Client: The target is a fimbrial protein from Stenotrophomonas, one of the proteins that build the hairlike fibres bacteria use to attach to surfaces. The binder is a 64-residue minibinder. Which surface does it cover? The sequences come first.
Target: MNLSPLPRLRTVALVCLAAGNGPVLADEAQLTIKGRVLVGTCVLDIPEVPLADLRAADVATGDLGMQLGTIKVKSCIAVKQVNLKFTGATAEGDKDHWKNTAPAGEAAEGMSIVLKDGEKFENILKSGDARSFAPVADAGSYPFKAGYYHAEGQAFTSGAVAASITVSADYN
Starting binder: QSQYNKKLSQEEMVEMGRELGKEEGLTDDQIEELLEEIAENPEDNTLAGIMARIHRILAEAAQQ

Folding the sequences together gives this model.
Amino acid sequence: MNLSPLPRLRTVALVCLAAGNGPVLADEAQLTIKGRVLVGTCVLDIPEVPLADLRAADVATGDLGMQLGTIKVKSCIAVKQVNLKFTGATAEGDKDHWKNTAPAGEAAEGMSIVLKDGEKFENILKSGDARSFAPVADAGSYPFKAGYYHAEGQAFTSGAVAASITVSADYN
Amino acid sequence: QSQYNKKLSQEEMVEMGRELGKEEGLTDDQIEELLEEIAENPEDNTLAGIMARIHRILAEAAQQ
Repeated sequence: MNLSPLPRLRTVALVCLAAGNGPVLADEAQLTIKGRVLVGTCVLDIPEVPLADLRAADVATGDLGMQLGTIKVKSCIAVKQVNLKFTGATAEGDKDHWKNTAPAGEAAEGMSIVLKDGEKFENILKSGDARSFAPVADAGSYPFKAGYYHAEGQAFTSGAVAASITVSADYN
Repeated sequence: QSQYNKKLSQEEMVEMGRELGKEEGLTDDQIEELLEEIAENPEDNTLAGIMARIHRILAEAAQQ
């Protein structure tokens, strides 16, 4: 099993007559064909999206401070479509927005995170949502925007705002 | 709910192309290439079209 197929000796012998055990000599070598069918896969690259600080005087109902981000895939092998699934904690009583998961002693109250995508970034991207896109060659990106969200009539306090969102990918 | 099929105006395409090109790391020259292709192919005025063009430009540059 440790022999290379490159060095090869051939032996040819003519079997003449023989009583009992006519030898048949042949030059044999083993040709091994191996391959692998690969599962379609990419390397998923999810950057942080830092938001600018929001001054309390600028807090208003709705989406605030929206910033562009992309979910990137690279080194794709045998992939025609990337399927993303987004999951994470939602804001209390508000499944359209993402919970502020900043540490309890530092967290702003009355603030959550919004993600948006689609043309003109007007579709809400919420926990449980799925999206698909196709890579070009071996890479691709899915654009979205992230920002602060403040609901009408809700009091707020100063503090940190963050969301922890799990992006899962599968490939076709 | 995965489709970027809705057409954008040419003004929206130029604005979005610059912003996304910058985010994806295109050089200024590559952004101009992107915007020229957008102007020449108005049938592809979608967000998906922008992203496909950006990644083609990046792939071609990586082969050089």

Consultant: It covers a patch where strands meet neighbouring loops. The strands supply target Leu68, Gly69, Thr70, Lys72, Ala139, Gly140, Ser141 and Pro143; the loops supply Gly118 to Glu122, plus Val136 and Ala137. So the patch is mixed: greasy spots, hydroxyl groups, and charges of both signs. The binder meets it with its first loop, its first helix and its third helix. Structures and outcomes here are all computed, not measured, so whether any of these designs really binds is unknown.

Client: Round one is His55Gln, on the third helix. In the starting design, His55 packs against target Val136, Ala139 and Gly140, and hydrogen-bonds to Ser141, including its backbone. Which better describes the variant: a stronger binder than the best design so far, or a weaker one?

Consultant: A weaker one, by prediction, so the starting design stays in place. With Gln55 the model no longer settles on a clear placement for the binder, leaving no new contacts to read. Glutamine is polar and can hydrogen-bond too, so polarity alone seems not to be enough here; the loss of the aromatic ring may matter.

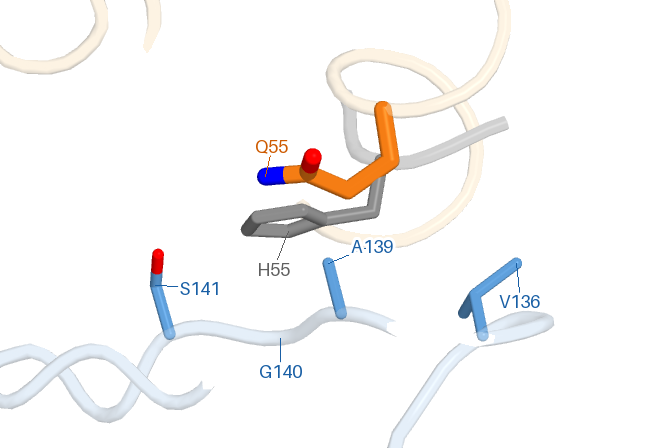
His55Gln, with the old side chain in gray, the new one in orange, and target Val136, Ala139, Gly140 and Ser141 in blue. Dashes in these pictures mark polar contacts in a single prediction; some don't hold up in repeat predictions, and the text doesn't count them.

Client: Round two is Thr46Arg, in the loop just before the third helix. Thr46 only grazes target Glu119. If the substitution were adopted, would it be worth keeping for binding purposes?

Consultant: No, predicted binding declines sharply with it, and the starting design is still the best design so far. The placement of Arg46 against the target is uncertain. An arginine near a glutamate might have been expected to help through opposite charge, so the contacts don't explain this result.

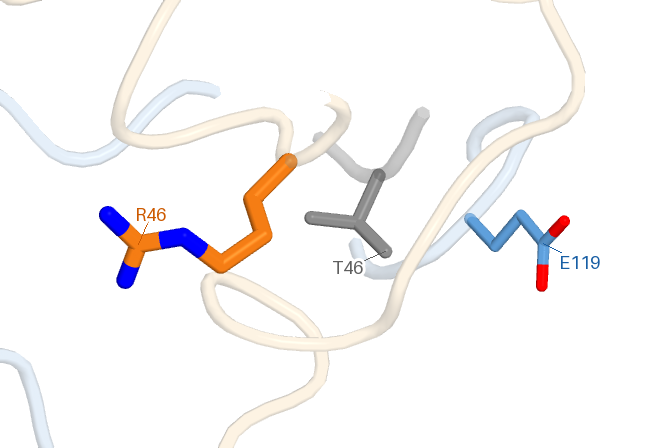
Thr46Arg beside target Glu119.

Client: Round three is Met51Arg, on the third helix. Met51 packs against target Ser141 and Pro143. Is binding to the target preserved in this variant?

Consultant: No, it's greatly reduced in the prediction, and the starting design carries on. The modelled complex loses its well-defined arrangement. A likely reason is that a charged side chain replaces a nonpolar one that was resting partly on a proline.

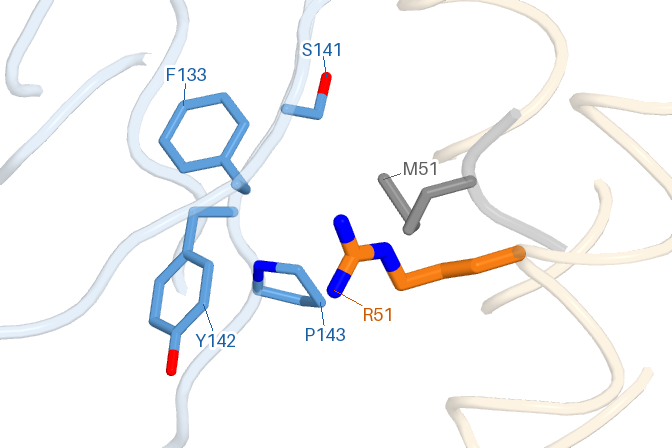
Met51Arg with target Phe133, Ser141, Tyr142 and Pro143.

Client: Round four is Glu24Tyr, on the first helix. Glu24 packs on target Thr70, hydrogen-bonds to Thr70 and Ser141, and forms a salt bridge with Lys72. Does the substitution make this binder stickier to the target?

Consultant: No, far less sticky, as predicted. The starting design is retained, because Tyr24 comes with no dependable binding arrangement. Tyrosine can still hydrogen-bond, but it has no negative charge to pair with Lys72, and that is probably part of the cost.

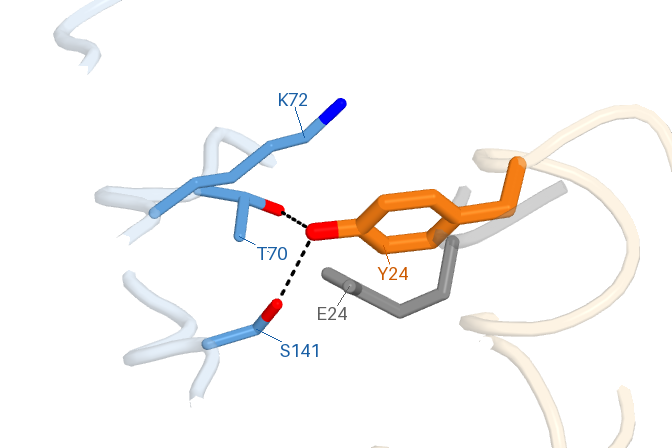
Glu24Tyr with target Thr70, Lys72 and Ser141.

Client: Round five returns to the third helix with His55Leu. His55 still has its packing on Val136, Ala139 and Gly140 and its hydrogen bonds to Ser141. If the binder carried leucine there, would its binding to the target get stronger?

Consultant: No, it would weaken instead, and by a large margin in the prediction. The starting design remains the one to build on. Leu55 gives no trustworthy view of the interface. Leucine offers bulk but cannot hydrogen-bond through its side chain, so losing the link to Ser141 is a plausible reason.

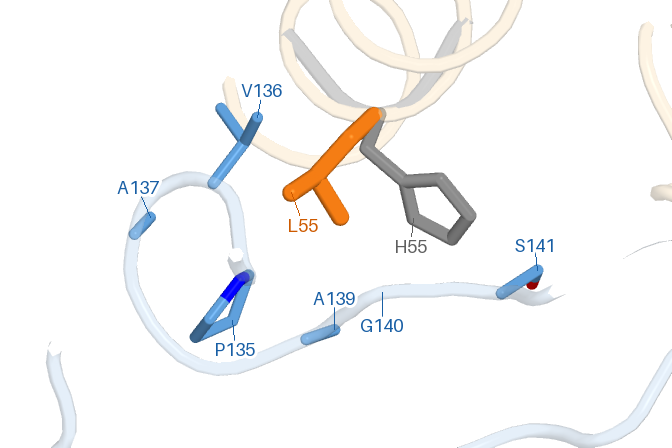
His55Leu, laid onto the earlier design's pose, with target Pro135, Val136, Ala137, Ala139, Gly140 and Ser141.

Client: Round six is Gln1Trp, at the very start of the chain. Gln1 has no steady contact with the target. Which better describes this variant: a stronger binder than the best design so far, or a weaker one?

Consultant: A stronger one, by prediction, and the gain is plain. Gln1Trp becomes the best design so far and is carried forward. Trp1 packs on target Phe133 and Tyr142, and its backbone hydrogen-bonds to the backbone of Ser132. The likely benefit is a large aromatic side chain meeting two aromatic residues where glutamine met nothing.

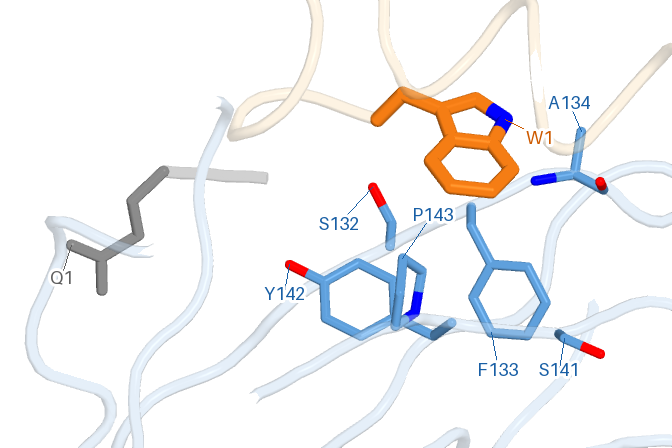
Gln1Trp, with the old binder laid onto the new pose, and target Ser132, Phe133, Ala134, Ser141, Tyr142 and Pro143.

Client: Round seven adds Glu23Arg to that Trp1 design. Glu23 is on the first helix and packs on target Leu68. If it were adopted, would it be worth keeping for binding purposes?

Consultant: No, predicted binding falls a long way, and the Trp1 design stays the best so far. How the binder would sit with Arg23 is unclear. The substitution turns a negative charge positive in a region that includes target Lys72, so repulsion is a reasonable suspicion.

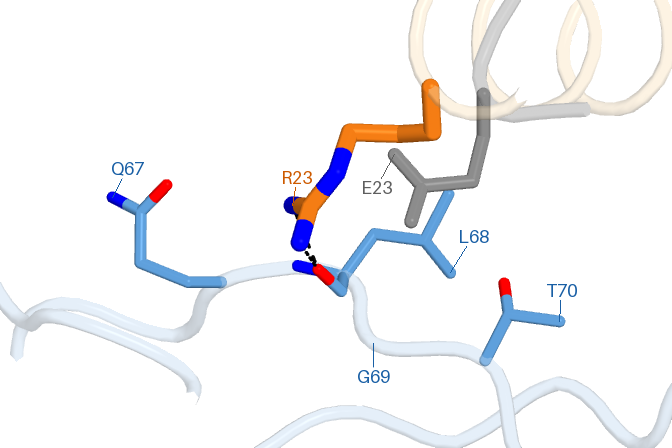
Glu23Arg with target Gln67, Leu68, Gly69 and Thr70.

Client: Round eight is Tyr4Phe, in the first loop. In the Trp1 design, Tyr4 packs on target Asp117, Gly118, Glu119, Tyr142 and Pro143, and its side chain hydrogen-bonds to the backbone of Gly118 and Pro143. Is binding preserved in this variant?

Consultant: Yes, essentially preserved in the prediction, but with no gain, so the Trp1 design is kept. Phe4 still packs on Gly118, Glu119, Tyr142 and Pro143. Without the hydroxyl it loses both hydrogen bonds, while binder Ser2 gains hydrogen bonds to the backbone of Ser132. The retained ring packing, perhaps helped by Ser2, may explain the even result.

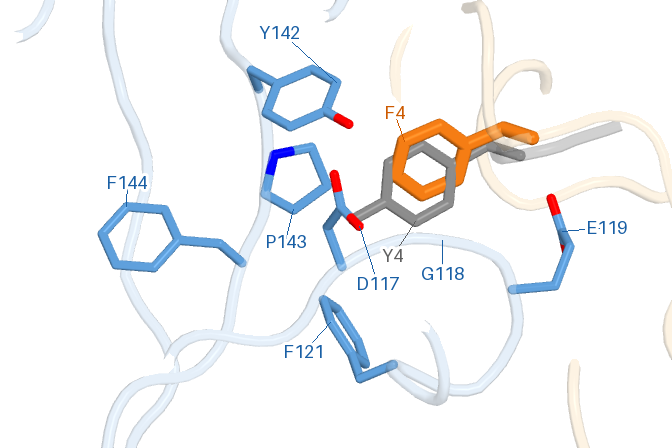
Tyr4Phe with target Asp117, Gly118, Glu119, Phe121, Tyr142, Pro143 and Phe144.

Client: Round nine is His55Tyr. In the Trp1 design, His55 packs on target Val136 and Gly140 and hydrogen-bonds to Ser141, again including its backbone. Does tyrosine make this binder stickier to the target?

Consultant: No, much less sticky, according to the prediction, and the Trp1 design holds its place. The model finds no reliable seat for the binder. Tyrosine is aromatic and can hydrogen-bond, so those features alone don't rescue the position; its larger size may be the problem.

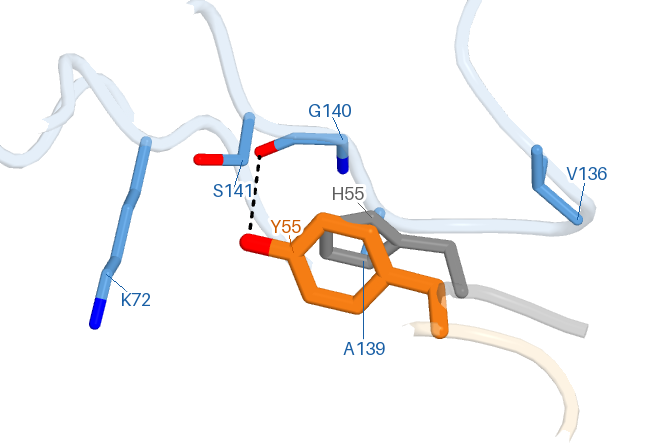
His55Tyr with target Lys72, Val136, Ala139, Gly140 and Ser141.

Client: Round ten is Glu23Tyr. Glu23 still packs on target Leu68 in the Trp1 design. If the binder carried tyrosine there, would its binding to the target get stronger?

Consultant: No, predicted binding would stay about the same, so the Trp1 design is unchanged. Tyr23 packs on Leu68, Gly69 and Thr70, and its side chain hydrogen-bonds to the backbone of Leu68. Ser2 also gains hydrogen bonds to the backbone of Ser132, but Glu24 loses its hydrogen bond to Thr70. Gains and losses may roughly cancel.

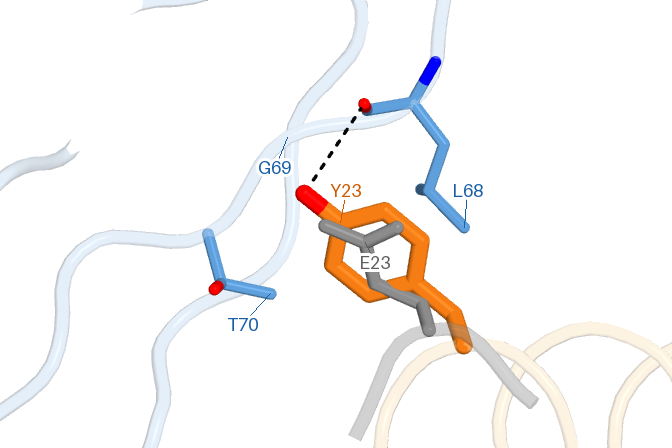
Glu23Tyr with target Leu68, Gly69 and Thr70.

Client: Round eleven is Met51Ser. Met51 packs on target Ser141 and Pro143. Which better describes the variant: a stronger binder than the best design so far, or a weaker one?

Consultant: A much weaker one, by prediction, and the Trp1 design continues. The complex is not predicted with any certainty. Serine is small and polar, so it probably can't replace methionine's nonpolar bulk.

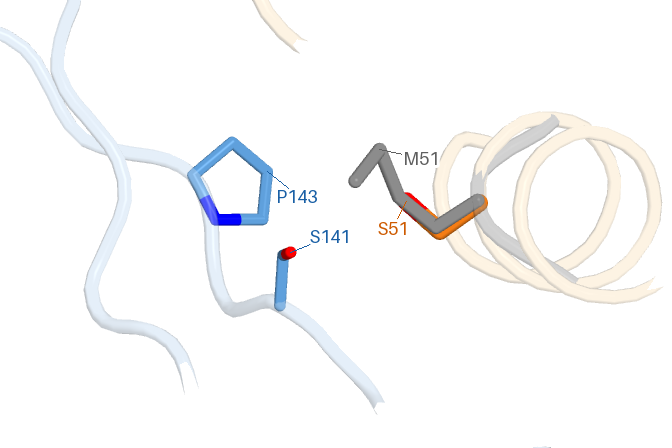
Met51Ser, laid onto the earlier design's pose, with target Ser141 and Pro143.

Client: Round twelve is Leu20Arg, on the first helix. Leu20 packs on target Leu68 and Pro143. Would it be worth keeping for binding purposes?

Consultant: No, binding is predicted to drop steeply, and the Trp1 design is still the best so far. Arg20 leaves the binder without a settled position. Putting a charge where a nonpolar side chain met leucine and proline is the likely fault.

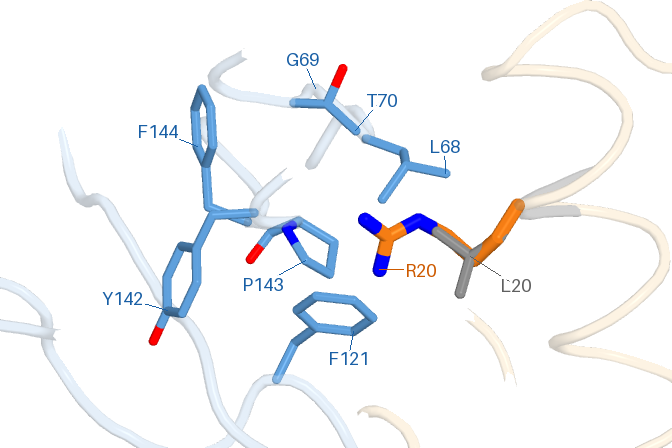
Leu20Arg, laid onto the earlier design's pose, with target Leu68, Gly69, Thr70, Phe121, Tyr142, Pro143 and Phe144.

Client: Round thirteen is Asp44Leu, in the loop before the third helix. Asp44 has no steady contact with the target. Is binding preserved in this variant?

Consultant: Preserved and plainly improved, in the prediction. The best design so far now carries Gln1Trp and Asp44Leu. Leu44 makes no steady target contact either, so the contacts don't explain the gain.

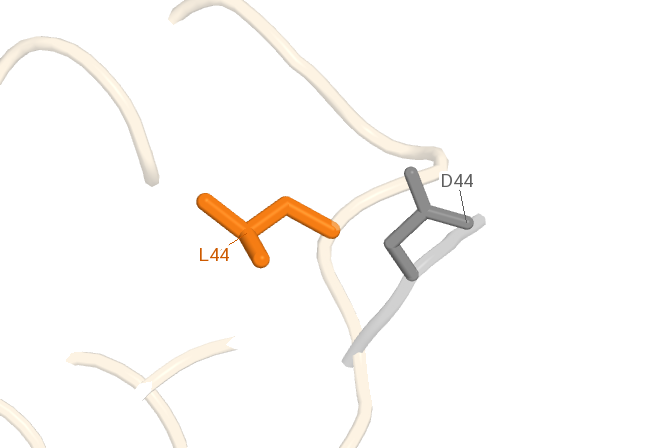
Asp44Leu, with no target residue close enough to be drawn.

Client: Round fourteen is Met51Asn, on that updated design. Met51 keeps its packing on target Ser141 and Pro143. Does asparagine make this binder stickier to the target?

Consultant: No, far less sticky by prediction, so the design with Trp1 and Leu44 stands. Asn51 yields no binding arrangement worth trusting. Like arginine and serine before it, asparagine gives up methionine's nonpolar character, which is the simplest shared explanation.

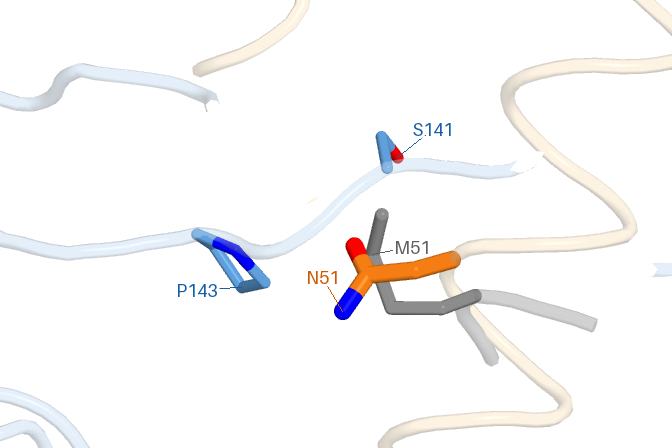
Met51Asn with target Ser141 and Pro143.

Client: Round fifteen is Leu8Trp, in the first loop. Leu8 packs on target Glu119. If the binder carried tryptophan there, would its binding to the target get stronger?

Consultant: Yes, much stronger, as predicted, and Leu8Trp joins Gln1Trp and Asp44Leu in the best design so far. Trp8 packs on Glu119, Lys120 and Phe121 and hydrogen-bonds to Glu119. Elsewhere, Glu23 gains a salt bridge with Lys72, and Leu47 gains packing on Pro143 and a hydrogen bond from its backbone to Glu119. Trp1, however, loses its listed contacts with Ser132, Phe133 and Tyr142. The broader aromatic surface of Trp8 probably contributes to the gain.

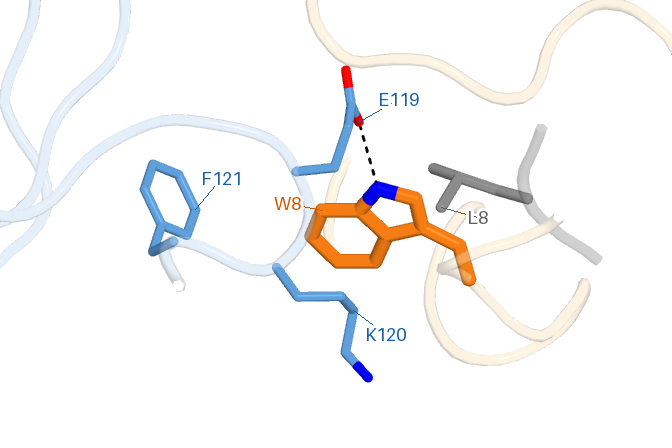
Leu8Trp with target Glu119, Lys120 and Phe121.

Client: Round sixteen is Ala52Leu, on the third helix. Ala52 sits at the fringe of contact with target Val136. Which better describes the variant: a stronger binder than the best design so far, or a weaker one?

Consultant: A far weaker one, by prediction, so the three-substitution design is kept. With Leu52 the binder's position becomes indefinite. Leucine is nonpolar like alanine but bulkier, so crowding is a possible cause.

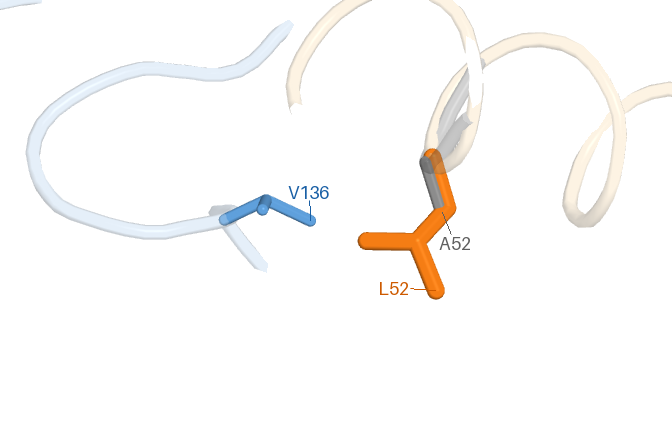
Ala52Leu, laid onto the earlier design's pose, with target Val136.

Client: Round seventeen is Glu23Phe. In the current best, Glu23 packs on target Thr70 and forms a salt bridge with Lys72. If phenylalanine were adopted, would it be worth keeping for binding purposes?

Consultant: No, predicted binding declines with it, and the three-substitution design is retained. Phe23 does pack on Leu68, Gly69 and Thr70, and Glu19 gains packing on Leu68. But the salt bridge from position 23 is gone, and Glu24 loses its packing and hydrogen bond at Thr70. Those polar losses probably outweigh the added packing.

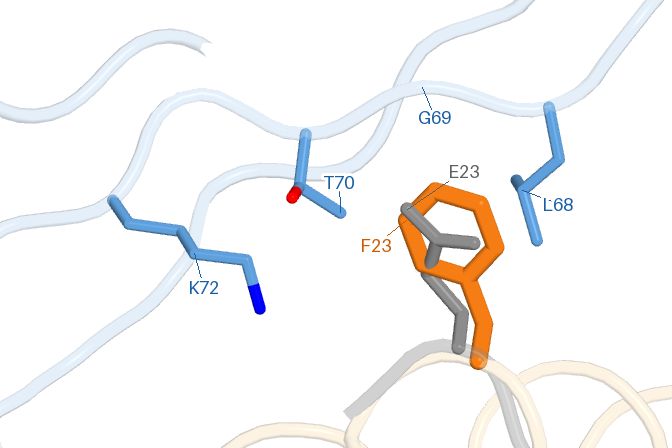
Glu23Phe with target Leu68, Gly69, Thr70 and Lys72.

Client: Which design stands at the end?

Consultant: The one carrying Gln1Trp, Leu8Trp and Asp44Leu, predicted to bind far better than the starting design.
Final binder: WSQYNKKWSQEEMVEMGRELGKEEGLTDDQIEELLEEIAENPELNTLAGIMARIHRILAEAAQQ

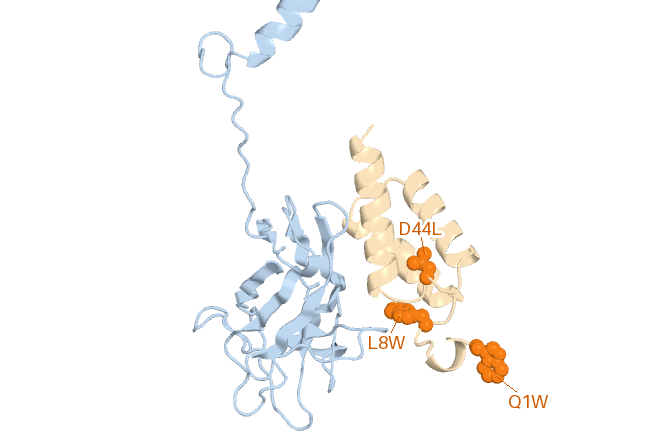
The whole final complex, with the target in pale blue, the binder in pale orange, and the side chains that differ from the start as orange spheres.

Client: What, then, does this target want from a binder?

Consultant: The predictions favor a broad aromatic at position 8, reaching across target Glu119, Lys120 and Phe121. They favor nonpolar side chains at 20 and 51, near Leu68, Ser141 and Pro143, and a glutamate at 24 to answer Lys72 and the nearby hydroxyls. At 55, histidine outperforms glutamine, leucine and tyrosine, so both its size and its hydrogen bonding to Ser141 seem to matter.

Position 23 depends on its surroundings. Tyrosine matches glutamate when glutamate only packs on Leu68, whereas phenylalanine falls behind once glutamate is paired with Lys72. Position 4 accepts tyrosine or phenylalanine. Trp1 and Leu44 are worth keeping on the predictions, though Trp1's listed contacts disappear once Trp8 arrives, and Leu44's benefit remains unexplained.

What to avoid is arginine at 20, 23, 46 or 51, polar replacements at 51, and extra bulk at 52. Each carries a large predicted loss.